Mutations in a minibinder against the Staphylococcus protease Prp

The starting design is a 66-residue minibinder whose two helices lie against a helical face of its target, the ribosomal processing cysteine protease Prp from Staphylococcus. All structures and binding effects described here come from computation, and none has been measured in the laboratory.

Target sequence: MNIIVHVNILKRTIESRIYGYEVLGHADYDDYGYDIVCASISTLIFTAINSLEGVAKYKENELSIKMAENGYMFFSLPINDEDTRLNIANIILKITFIGLSSLEKEYGRYINIKTVISNI

Starting binder sequence: SKEEKELIQEIVKAVKDGLKKVRKYFEEKANSSDPEEAQRLLAGFLYGEAYLFRAIEEIAEEEEKQ

The predicted pose of the binder on its target:
């Protein structure tokens, strides 16, 4: 059993902005550090989604949100490079990235972060 | 720039508002959990909150230096 939570940072090219996040392996276990890391990741991801809705004015159905009982979480910005909301969204997703990176520095044996190049 | 600082402050306010909703979620989940699981859930929320505010400080400091 893999007890590491995998966080995928979604980009369309290595040089482009983050357009979303995917979290895998976020299931509740009887490991103290794992449970703390999972709750921390959920806090960061839920807050990113809430902020995108609250200040960037994305509607819930625009974010392709998926949440599953096994701890899977996913959301992505809609494909529209001319969207005027991107200025705010980019800052929100950068805040999320910095927070996740800080968590990885302290709890690196429980979390793995990688960038995934993908066109969605 | 001055426009970027104003935008960051709006985002900070929205993040704080969003954290209040997430806090309520974890408090409700903790209330339906045994004491040890409740402790882990709330600690995880507090760590996530601390990392989030640290990230905001880093972005605000980076903007100020430019």
């Amino acid at each position: 059993m893999n007890i590491i939570v995998h966080v995928n940072i979604l980009k369309r090219t290595i040089e482009s902005r983050i357009y979303g996040y995917e979290v895998l392996g976020h299931a509740d276990y009887d490991d103290y550090g794992y449970d703390i890391v999972c709750a921390s990741i959920s806090t960061l991801i839920f807050t990113a989604i809430n902020s995108l809705e609250g200040v960037a004015k994305y509607k819930e159905n625009e974010l392709s949100i998926k949440m599953a009982e096994n701890g899977y979480m996913f959301f992505s910005l809609p494909i529209n490079d001319e969207d005027t909301r991107l200025n705010i969204a980019n800052i929100i997703l950068k805040i999320t990235f910095i927070g996740l990176s800080s968590l990885e520095k302290e709890y690196g044996r429980y979390i793995n972060i990688k960038t995934v190049i993908s066109n969605i | 720039s001055k426009e970027e600082k104003e935008l960051i402050q709006e985002i900070v306010k929205a993040v704080k508002d969003g954290l209040k909703k997430v806090r309520k979620y974890f408090e409700e989940k903790a209330n339906s959990s045994d004491p040890e699981e409740a402790q882990r859930l709330l600690a995880g929320f507090l760590y996530g909150e601390a990392y989030l505010f640290r990230a905001i400080e880093e972005i605000a400091e980076e903007e100020e230096k430019q």

On the binder's first helix, Leu7 and Ile11 rest against target Ile88 and Ile91, while Val22, Tyr25 and Phe26 cover target Ala39, Thr43 and Phe46 between them. Its second helix runs from Arg40, paired with target Asp35, to Glu62, paired with target Lys94. In between, binder Phe45 and Leu52 lie over target Thr43, Leu44 and Thr47, and binder Ala55, Ile56 and Ile59 gather around target Ile95. Each mutant is made from the running best, initially this design, and compared with it.

1. In the F26W/R40F mutant, the predicted interaction with the target is weakened. Binder Trp26 keeps target Ala39, reaches Ser42 and hydrogen-bonds to Thr43. Binder Phe40 stays against target Tyr32 and adds Ile36, but cannot form the arginine's salt bridge with Asp35. The lost charge pair may outweigh the new contacts, although the larger ring at position 26 could also be responsible.

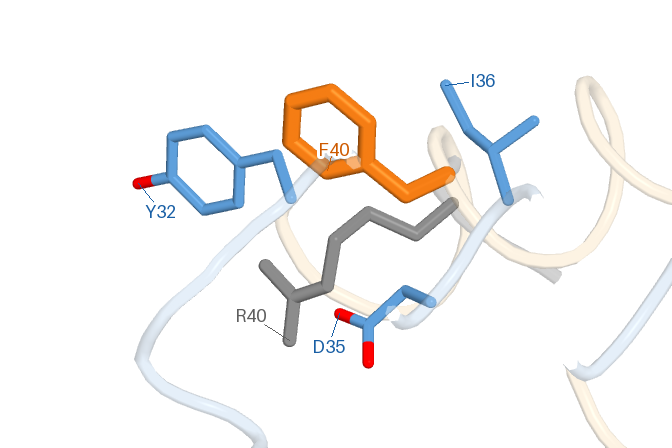
R40F beside target Tyr32, Asp35 and Ile36, with the old side chain in gray, the new one in orange and target residues in blue. These views use one predicted model apiece and draw its polar contacts as dashes; the text goes by what most predictions agree on, which may be fewer bonds.

2. The pair Y47I and R54E is expected to strengthen the complex. Binder Tyr47 lies against target Ile36, whereas the smaller isoleucine meets Tyr107 in a target loop. Binder Arg54 only grazes target Ser102, and the glutamate finds no lasting partner. Binder Tyr51 also loses its hydrogen bond to target Glu106, so the contacts do not readily explain the gain. Both mutations are carried forward in the new running best.

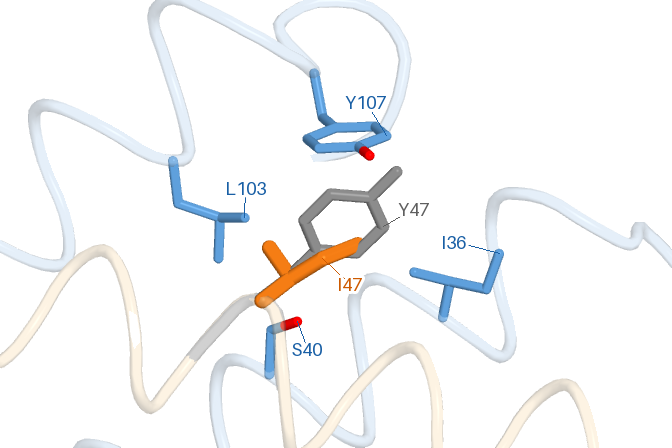
Y47I with target Ile36, Ser40, Leu103 and Tyr107.

3. Engineered into the running best, L7F, F45L, Y51F and A55L greatly loosen predicted binding. The mutant cannot be placed reliably on the target, so its contacts are unknown. Binder Ala55 normally sits against target Ile95 and Ile98, where leucine may not fit. Enlarging binder Leu7 beside target Ile88, or shrinking binder Phe45 over target Thr43, could also contribute.

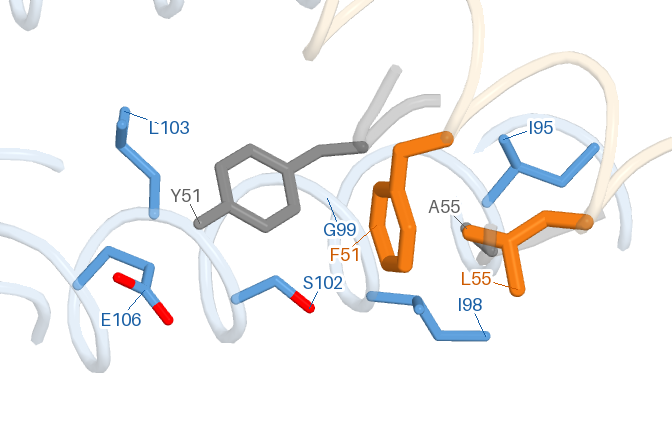
Y51F and A55L near target Ile95, Ile98, Gly99, Ser102, Leu103 and Glu106.

4. In the V22G/F45L/L52W/I59V mutant, the computed interaction is much weaker, and no dependable binding arrangement emerges. Glycine removes the binder side chain that covers target Thr43 and Phe46, and tends to destabilize helices. Tryptophan may be too bulky for the space that binder Leu52 fills against target Leu44 and Thr47. The individual effects cannot be separated.

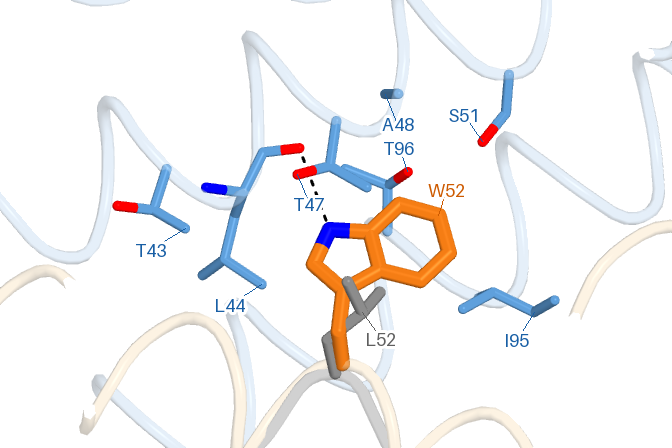
L52W among target Thr43, Leu44, Thr47, Ala48, Ser51, Ile95 and Thr96.

5. Together, L19H and F45I are expected to weaken the complex severely. Binder His19, like the leucine, only brushes target Thr43 and Thr47. Binder Ile45 fails to reproduce the phenylalanine's packing against target Thr43, while binder Tyr25 and Phe26 lose target Phe46 and Ala39, respectively. The ring at position 45 may support this whole patch, though a polar histidine nearby may also disturb it.

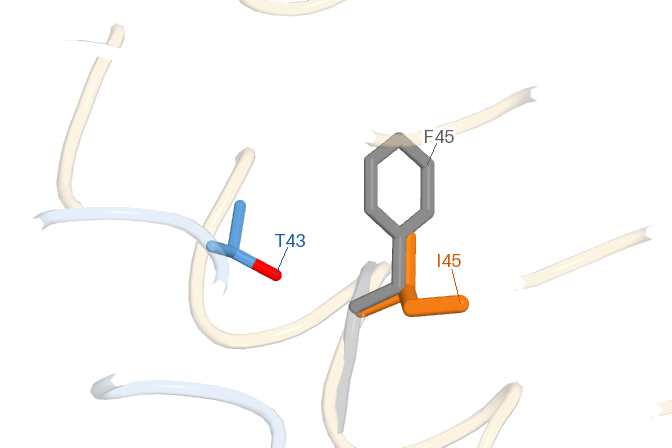
F45I beside target Thr43.

6. Introduced into the running best, Y51F and E58R leave predicted binding about the same. Binder Phe51 retains target Ser102 and Leu103 and adds Glu106, suggesting that the ring matters more than the hydroxyl. Binder Arg58 lies against target Ile98 as the glutamate does, presumably through the nonpolar stem they share. Neither mutation is retained at this step.

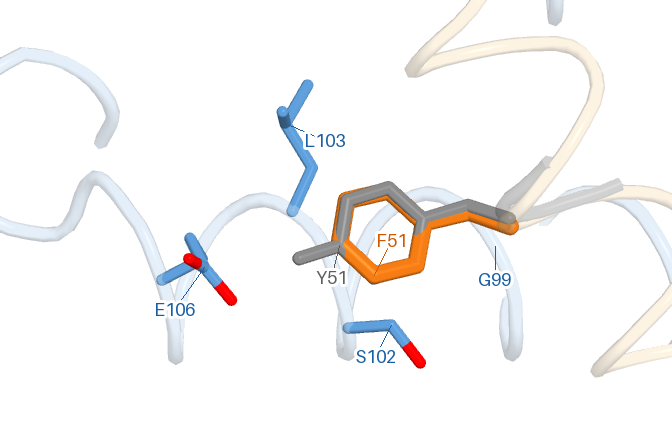
Y51F with target Gly99, Ser102, Leu103 and Glu106.

7. In the I11W/L52M/A55H/E62W mutant, the modelled interaction is sharply weakened, and the binder's position becomes uncertain. Binder Ile11 normally nestles against target Ile88, Ile91 and Ile92, where tryptophan may cause crowding. Histidine brings a polar ring to the alanine's place beside target Ile95 and Ile98, and binder Trp62 cannot form a salt bridge with target Lys94. Any of these could be costly.

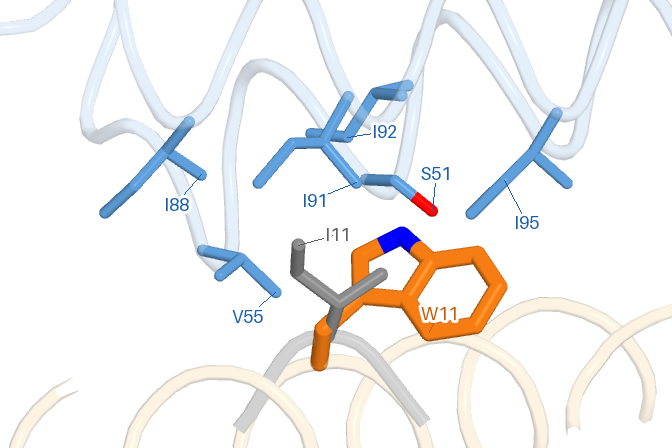
I11W among target Ser51, Val55, Ile88, Ile91, Ile92 and Ile95.

8. The combination E10G, L19F, F26G and F45Y is expected to weaken the complex greatly. No trustworthy model of the bound state results. Two glycines may destabilize the binder's first helix, and one removes the ring that meets target Ala39. The other mutations add bulk near target Thr43, where there may be little room.

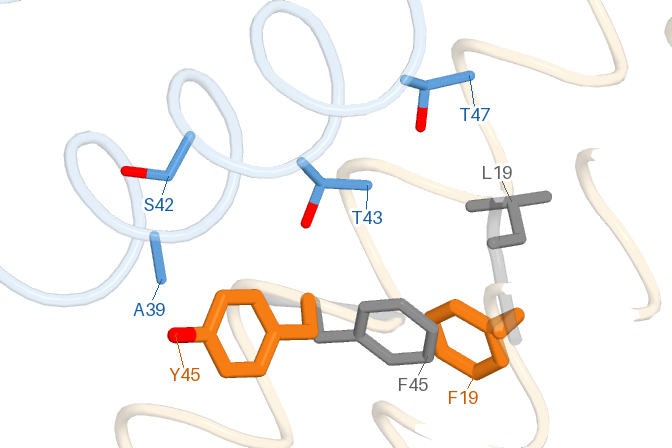
F45Y and L19F near target Ala39, Ser42, Thr43 and Thr47.

9. Placed in the running best, E10H and I59A loosen predicted binding. Binder His10 makes fuller contact with target Val55 than the glutamate does. Binder Ala59, however, loses the isoleucine's packing against target Lys94 and Ile98, and only skims Ile95 and Ile98. The loss of hydrophobic coverage is the likelier cause, although the pair is not separated.

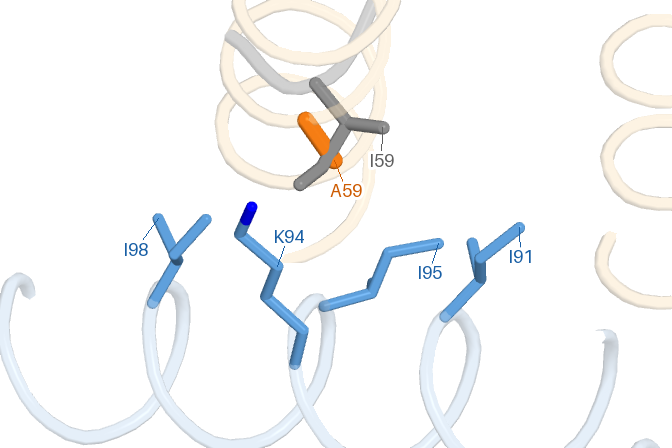
I59A facing target Ile91, Lys94, Ile95 and Ile98.

10. In the R40L/G44N/F45Q/E54H mutant, the predicted interaction is far weaker. Binder Leu40 loses target Tyr32, and binder Asn44 touches target Ile36 but lacks the glycine's backbone hydrogen bond to Ser40. Binder Gln45 makes only glancing contact with target Ala39 and Thr43, as does binder His54 with target Ser102. Binder Ile11 and Ile47 also lose contacts, suggesting a disturbance along the whole interface.

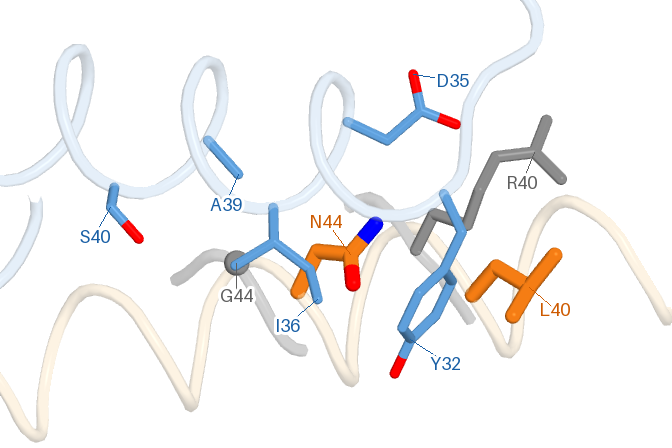
G44N and R40L with target Tyr32, Asp35, Ile36, Ala39 and Ser40.

11. Jointly, F26L, G48D, Y51N and E58L are expected to weaken the complex markedly, and the binder cannot be positioned with confidence. Binder Gly48 lies close to target Ser40, Thr43 and Leu44, so aspartate probably forces a charge into a cramped space. Asparagine also removes the binder ring that covers target Ser102 and Leu103.

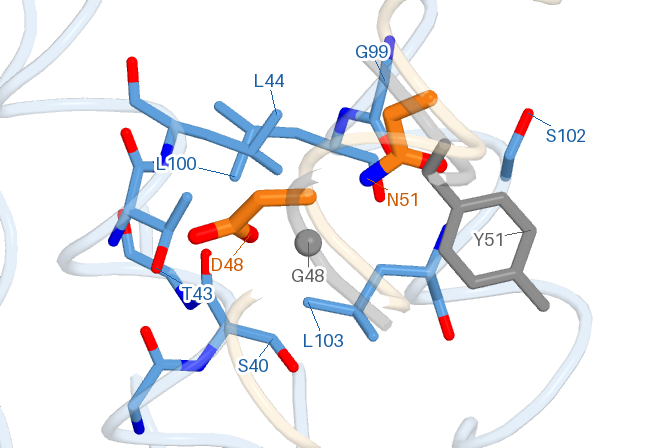
Y51N and G48D laid onto the earlier design's pose, near target Ala39, Ser40, Ile41, Thr43, Leu44, Gly99, Leu100, Ser102 and Leu103.

12. Built into the running best, L46N and E58K essentially preserve predicted binding. Binder position 46 has no persistent target contact with either side chain. Binder Lys58 touches target Ile98 and Ser102 only lightly, while binder Tyr51 regains its hydrogen bond to target Glu106. As in mutant 6, position 58 appears to tolerate charge reversal. The running best is unchanged.

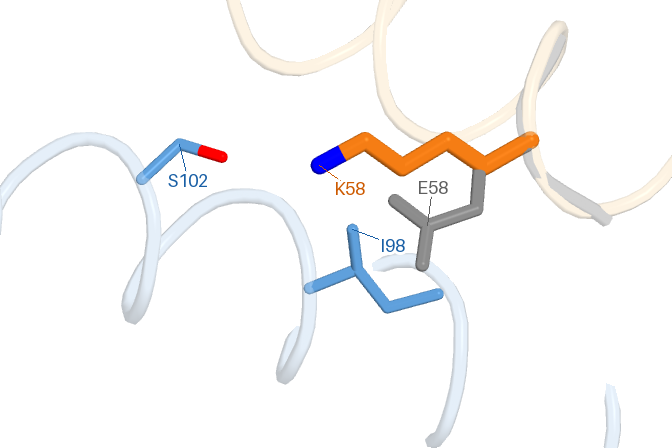
E58K beside target Ile98 and Ser102.

13. In the F26L/I59M mutant, the computed interaction is weakened. Binder Met59 spreads across target Ile91, Lys94, Ile95 and Ile98, but binder Leu26 loses target Ala39 and just grazes Thr43. The first helix seems to shift, losing contact with target Ile88 and gaining hydrogen bonds to Asn50. The missing ring or the more flexible methionine may be responsible.

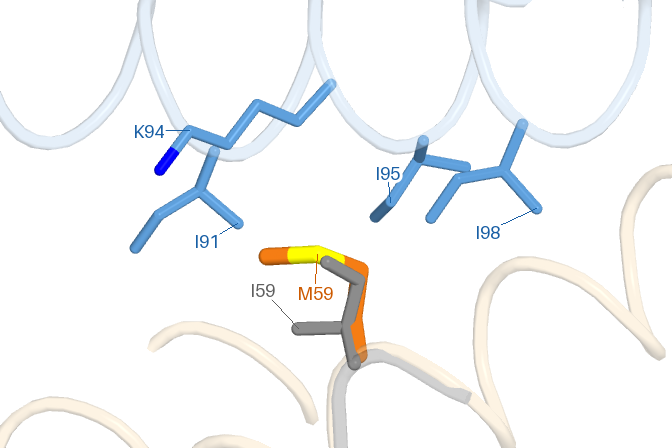
I59M with target Ile91, Lys94, Ile95 and Ile98.

14. The set V15N, G18A, L52A and A55T is expected to weaken the complex drastically, leaving no credible bound arrangement. Binder Val15 and Leu52 both normally contact target Thr47, so making one polar and truncating the other probably hollows out the center of the interface. Threonine also brings a branched, polar side chain up against target Ile95 and Ile98.

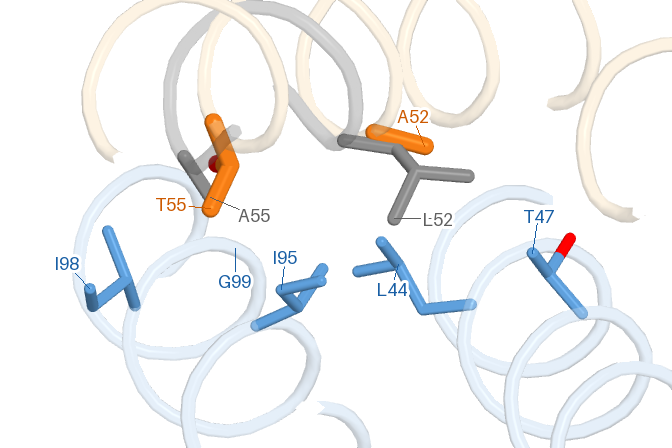
A55T and L52A near target Leu44, Thr47, Ile95, Ile98 and Gly99.

15. Added to the running best, L7I and I59V leave modelled binding roughly unchanged. Binder Ile7 keeps target Ile88 and Ile91, and binder Val59 keeps target Lys94 while exchanging Ile98 for Ile95. Binder Ile11 and Ala14 lose some packing without evident cost. Similar branched hydrophobic residues seem acceptable at both positions, but neither mutation is carried forward.

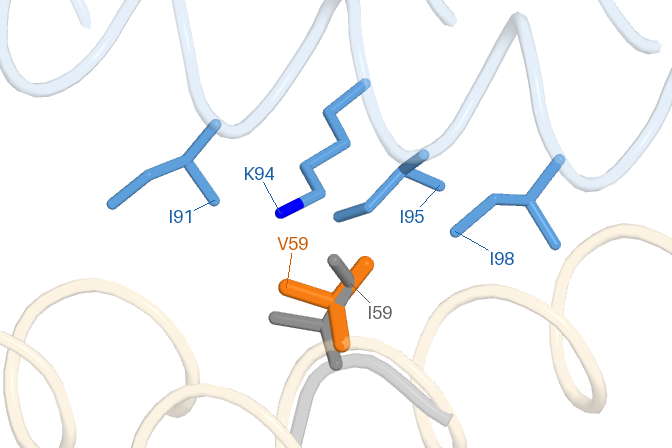
I59V beside target Ile91, Lys94, Ile95 and Ile98.

16. In the G44D/I47F mutant, the predicted interaction is greatly weakened, and the binding geometry is unresolved. The backbone of binder Gly44 normally hydrogen-bonds to target Ser40, a close approach that aspartate may obstruct. Phenylalanine at binder position 47 resembles the starting tyrosine, which is accommodated, so the aspartate is the stronger suspect.

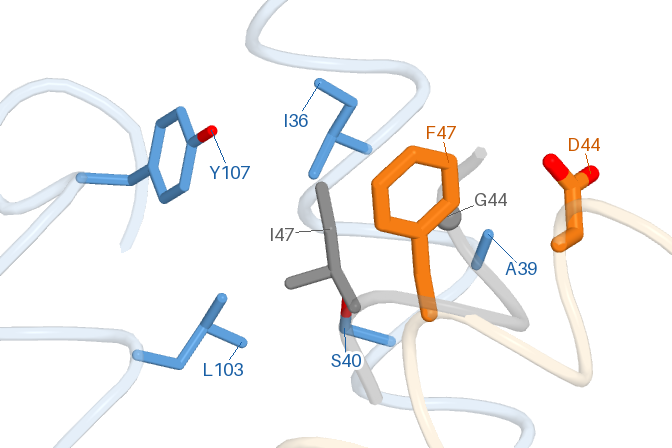
G44D and I47F near target Ile36, Ala39, Ser40, Leu103 and Tyr107.

17. In combination, G18A, Y25F, Y51F and L52V are expected to strengthen the complex. Where binder Gly18 only brushes target Asn50, alanine fits against Thr47, Asn50 and Ser51, and may also steady the helix. Binder Phe25 keeps target Phe46, and binder Phe51 extends its contacts to target Gly99 and Glu106. Binder Val52 makes lighter contact than the leucine, while binder Leu19 settles against target Thr47. No mutation can be credited alone, particularly as Y51F and G18A bring no predicted gain in other combinations. All four enter the new running best.

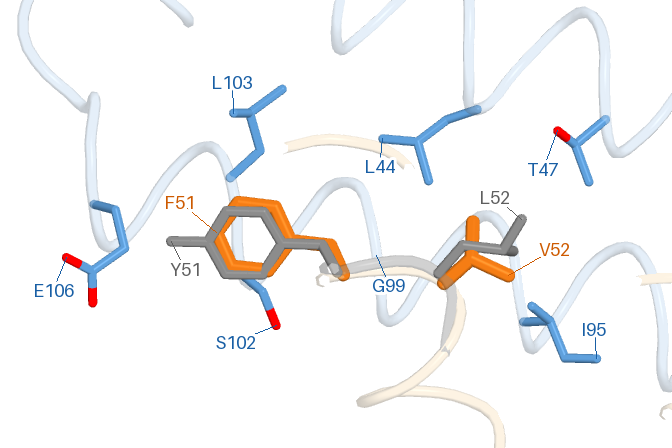
Y51F and L52V with target Leu44, Thr47, Ile95, Gly99, Ser102, Leu103 and Glu106.

18. Engineered into this running best, F26W, G44P, F45N and E58A loosen predicted binding. Binder Trp26 loses target Ala39 and Thr43, which binder Asn45 touches only faintly. Binder Pro44 meets target Tyr32, Asp35 and Ile36 but forfeits the backbone hydrogen bond to Ser40, while binder Ala58 keeps target Ile98. Reduced aromatic cover around target Thr43 plausibly contributes to the decline.

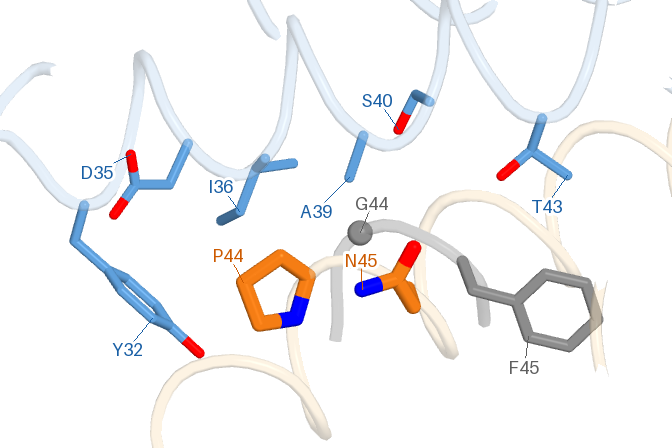
G44P and F45N near target Tyr32, Asp35, Ile36, Ala39, Ser40 and Thr43.

19. In the V22T/I56M mutant, the predicted interaction is largely preserved. Binder Thr22, shaped much like valine, keeps target Thr43 and Phe46 and adds hydrogen bonds to Thr47 and Asn50. Binder Met56 meets target Ile95 more fully than the isoleucine does. The new bonds may merely repay the cost of removing water from the hydroxyl. Neither mutation is retained.

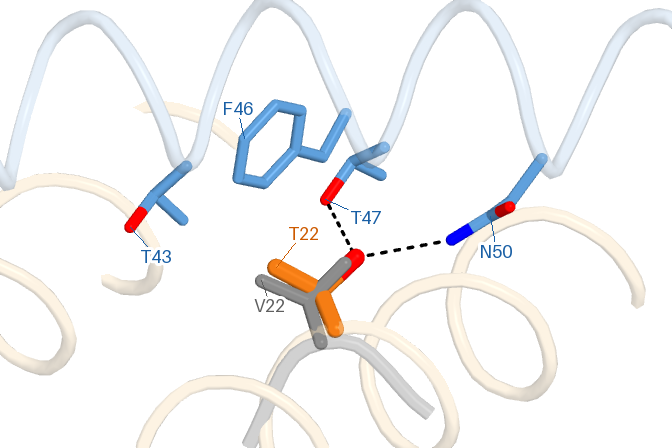
V22T with target Thr43, Phe46, Thr47 and Asn50.

The best design overall is mutant 17, which carries G18A, Y25F, Y47I, Y51F, L52V and R54E. It is predicted to bind far better than the starting design, and its interface is modelled with confidence.

Final binder sequence: SKEEKELIQEIVKAVKDALKKVRKFFEEKANSSDPEEAQRLLAGFLIGEAFVFEAIEEIAEEEEKQ

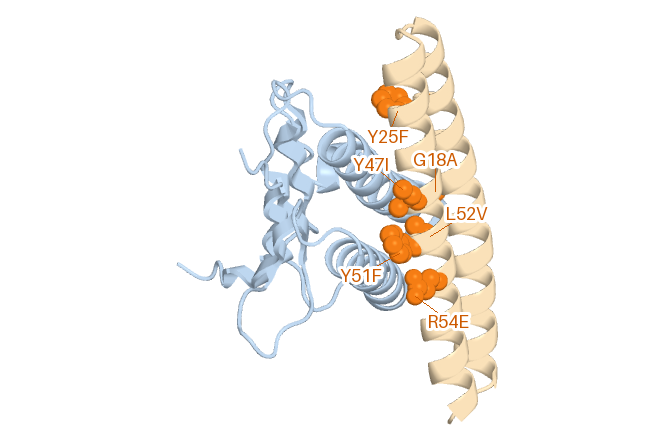
The whole final complex, with the target in pale blue, the binder in pale orange and side chains that differ from the start as orange spheres.

Because the mutations come in groups, preferences at single positions remain inferences. The predictions favor a mostly hydrophobic binder face with closely matched side-chain sizes. Branched nonpolar residues suit binder positions 7 and 11, against target Ile88 and Ile91, and isoleucine or valine suits position 59, near target Lys94 and Ile95. Binder Phe26 and Phe45 cover target Thr43, and every mutant replacing either is predicted to bind less well. Rings are also favored at binder position 25, against target Phe46, and at 51, against target Ser102 and Leu103.

Small residues suit the close approaches: glycine at binder positions 44 and 48, and alanine at 18 and 55. Medium-sized side chains fit at binder positions 22 (valine or threonine), 47 (isoleucine) and 52 (leucine or valine). At the ends, binder Arg40 and Glu62 complement target Asp35 and Lys94, whereas binder positions 46 and 58 appear permissive. The predictions disfavor bulk or charge at the close approaches, tryptophan in already filled spaces, and truncating the hydrophobic side chains that cover target Thr43, Thr47 and Ile98 to glycine or alanine.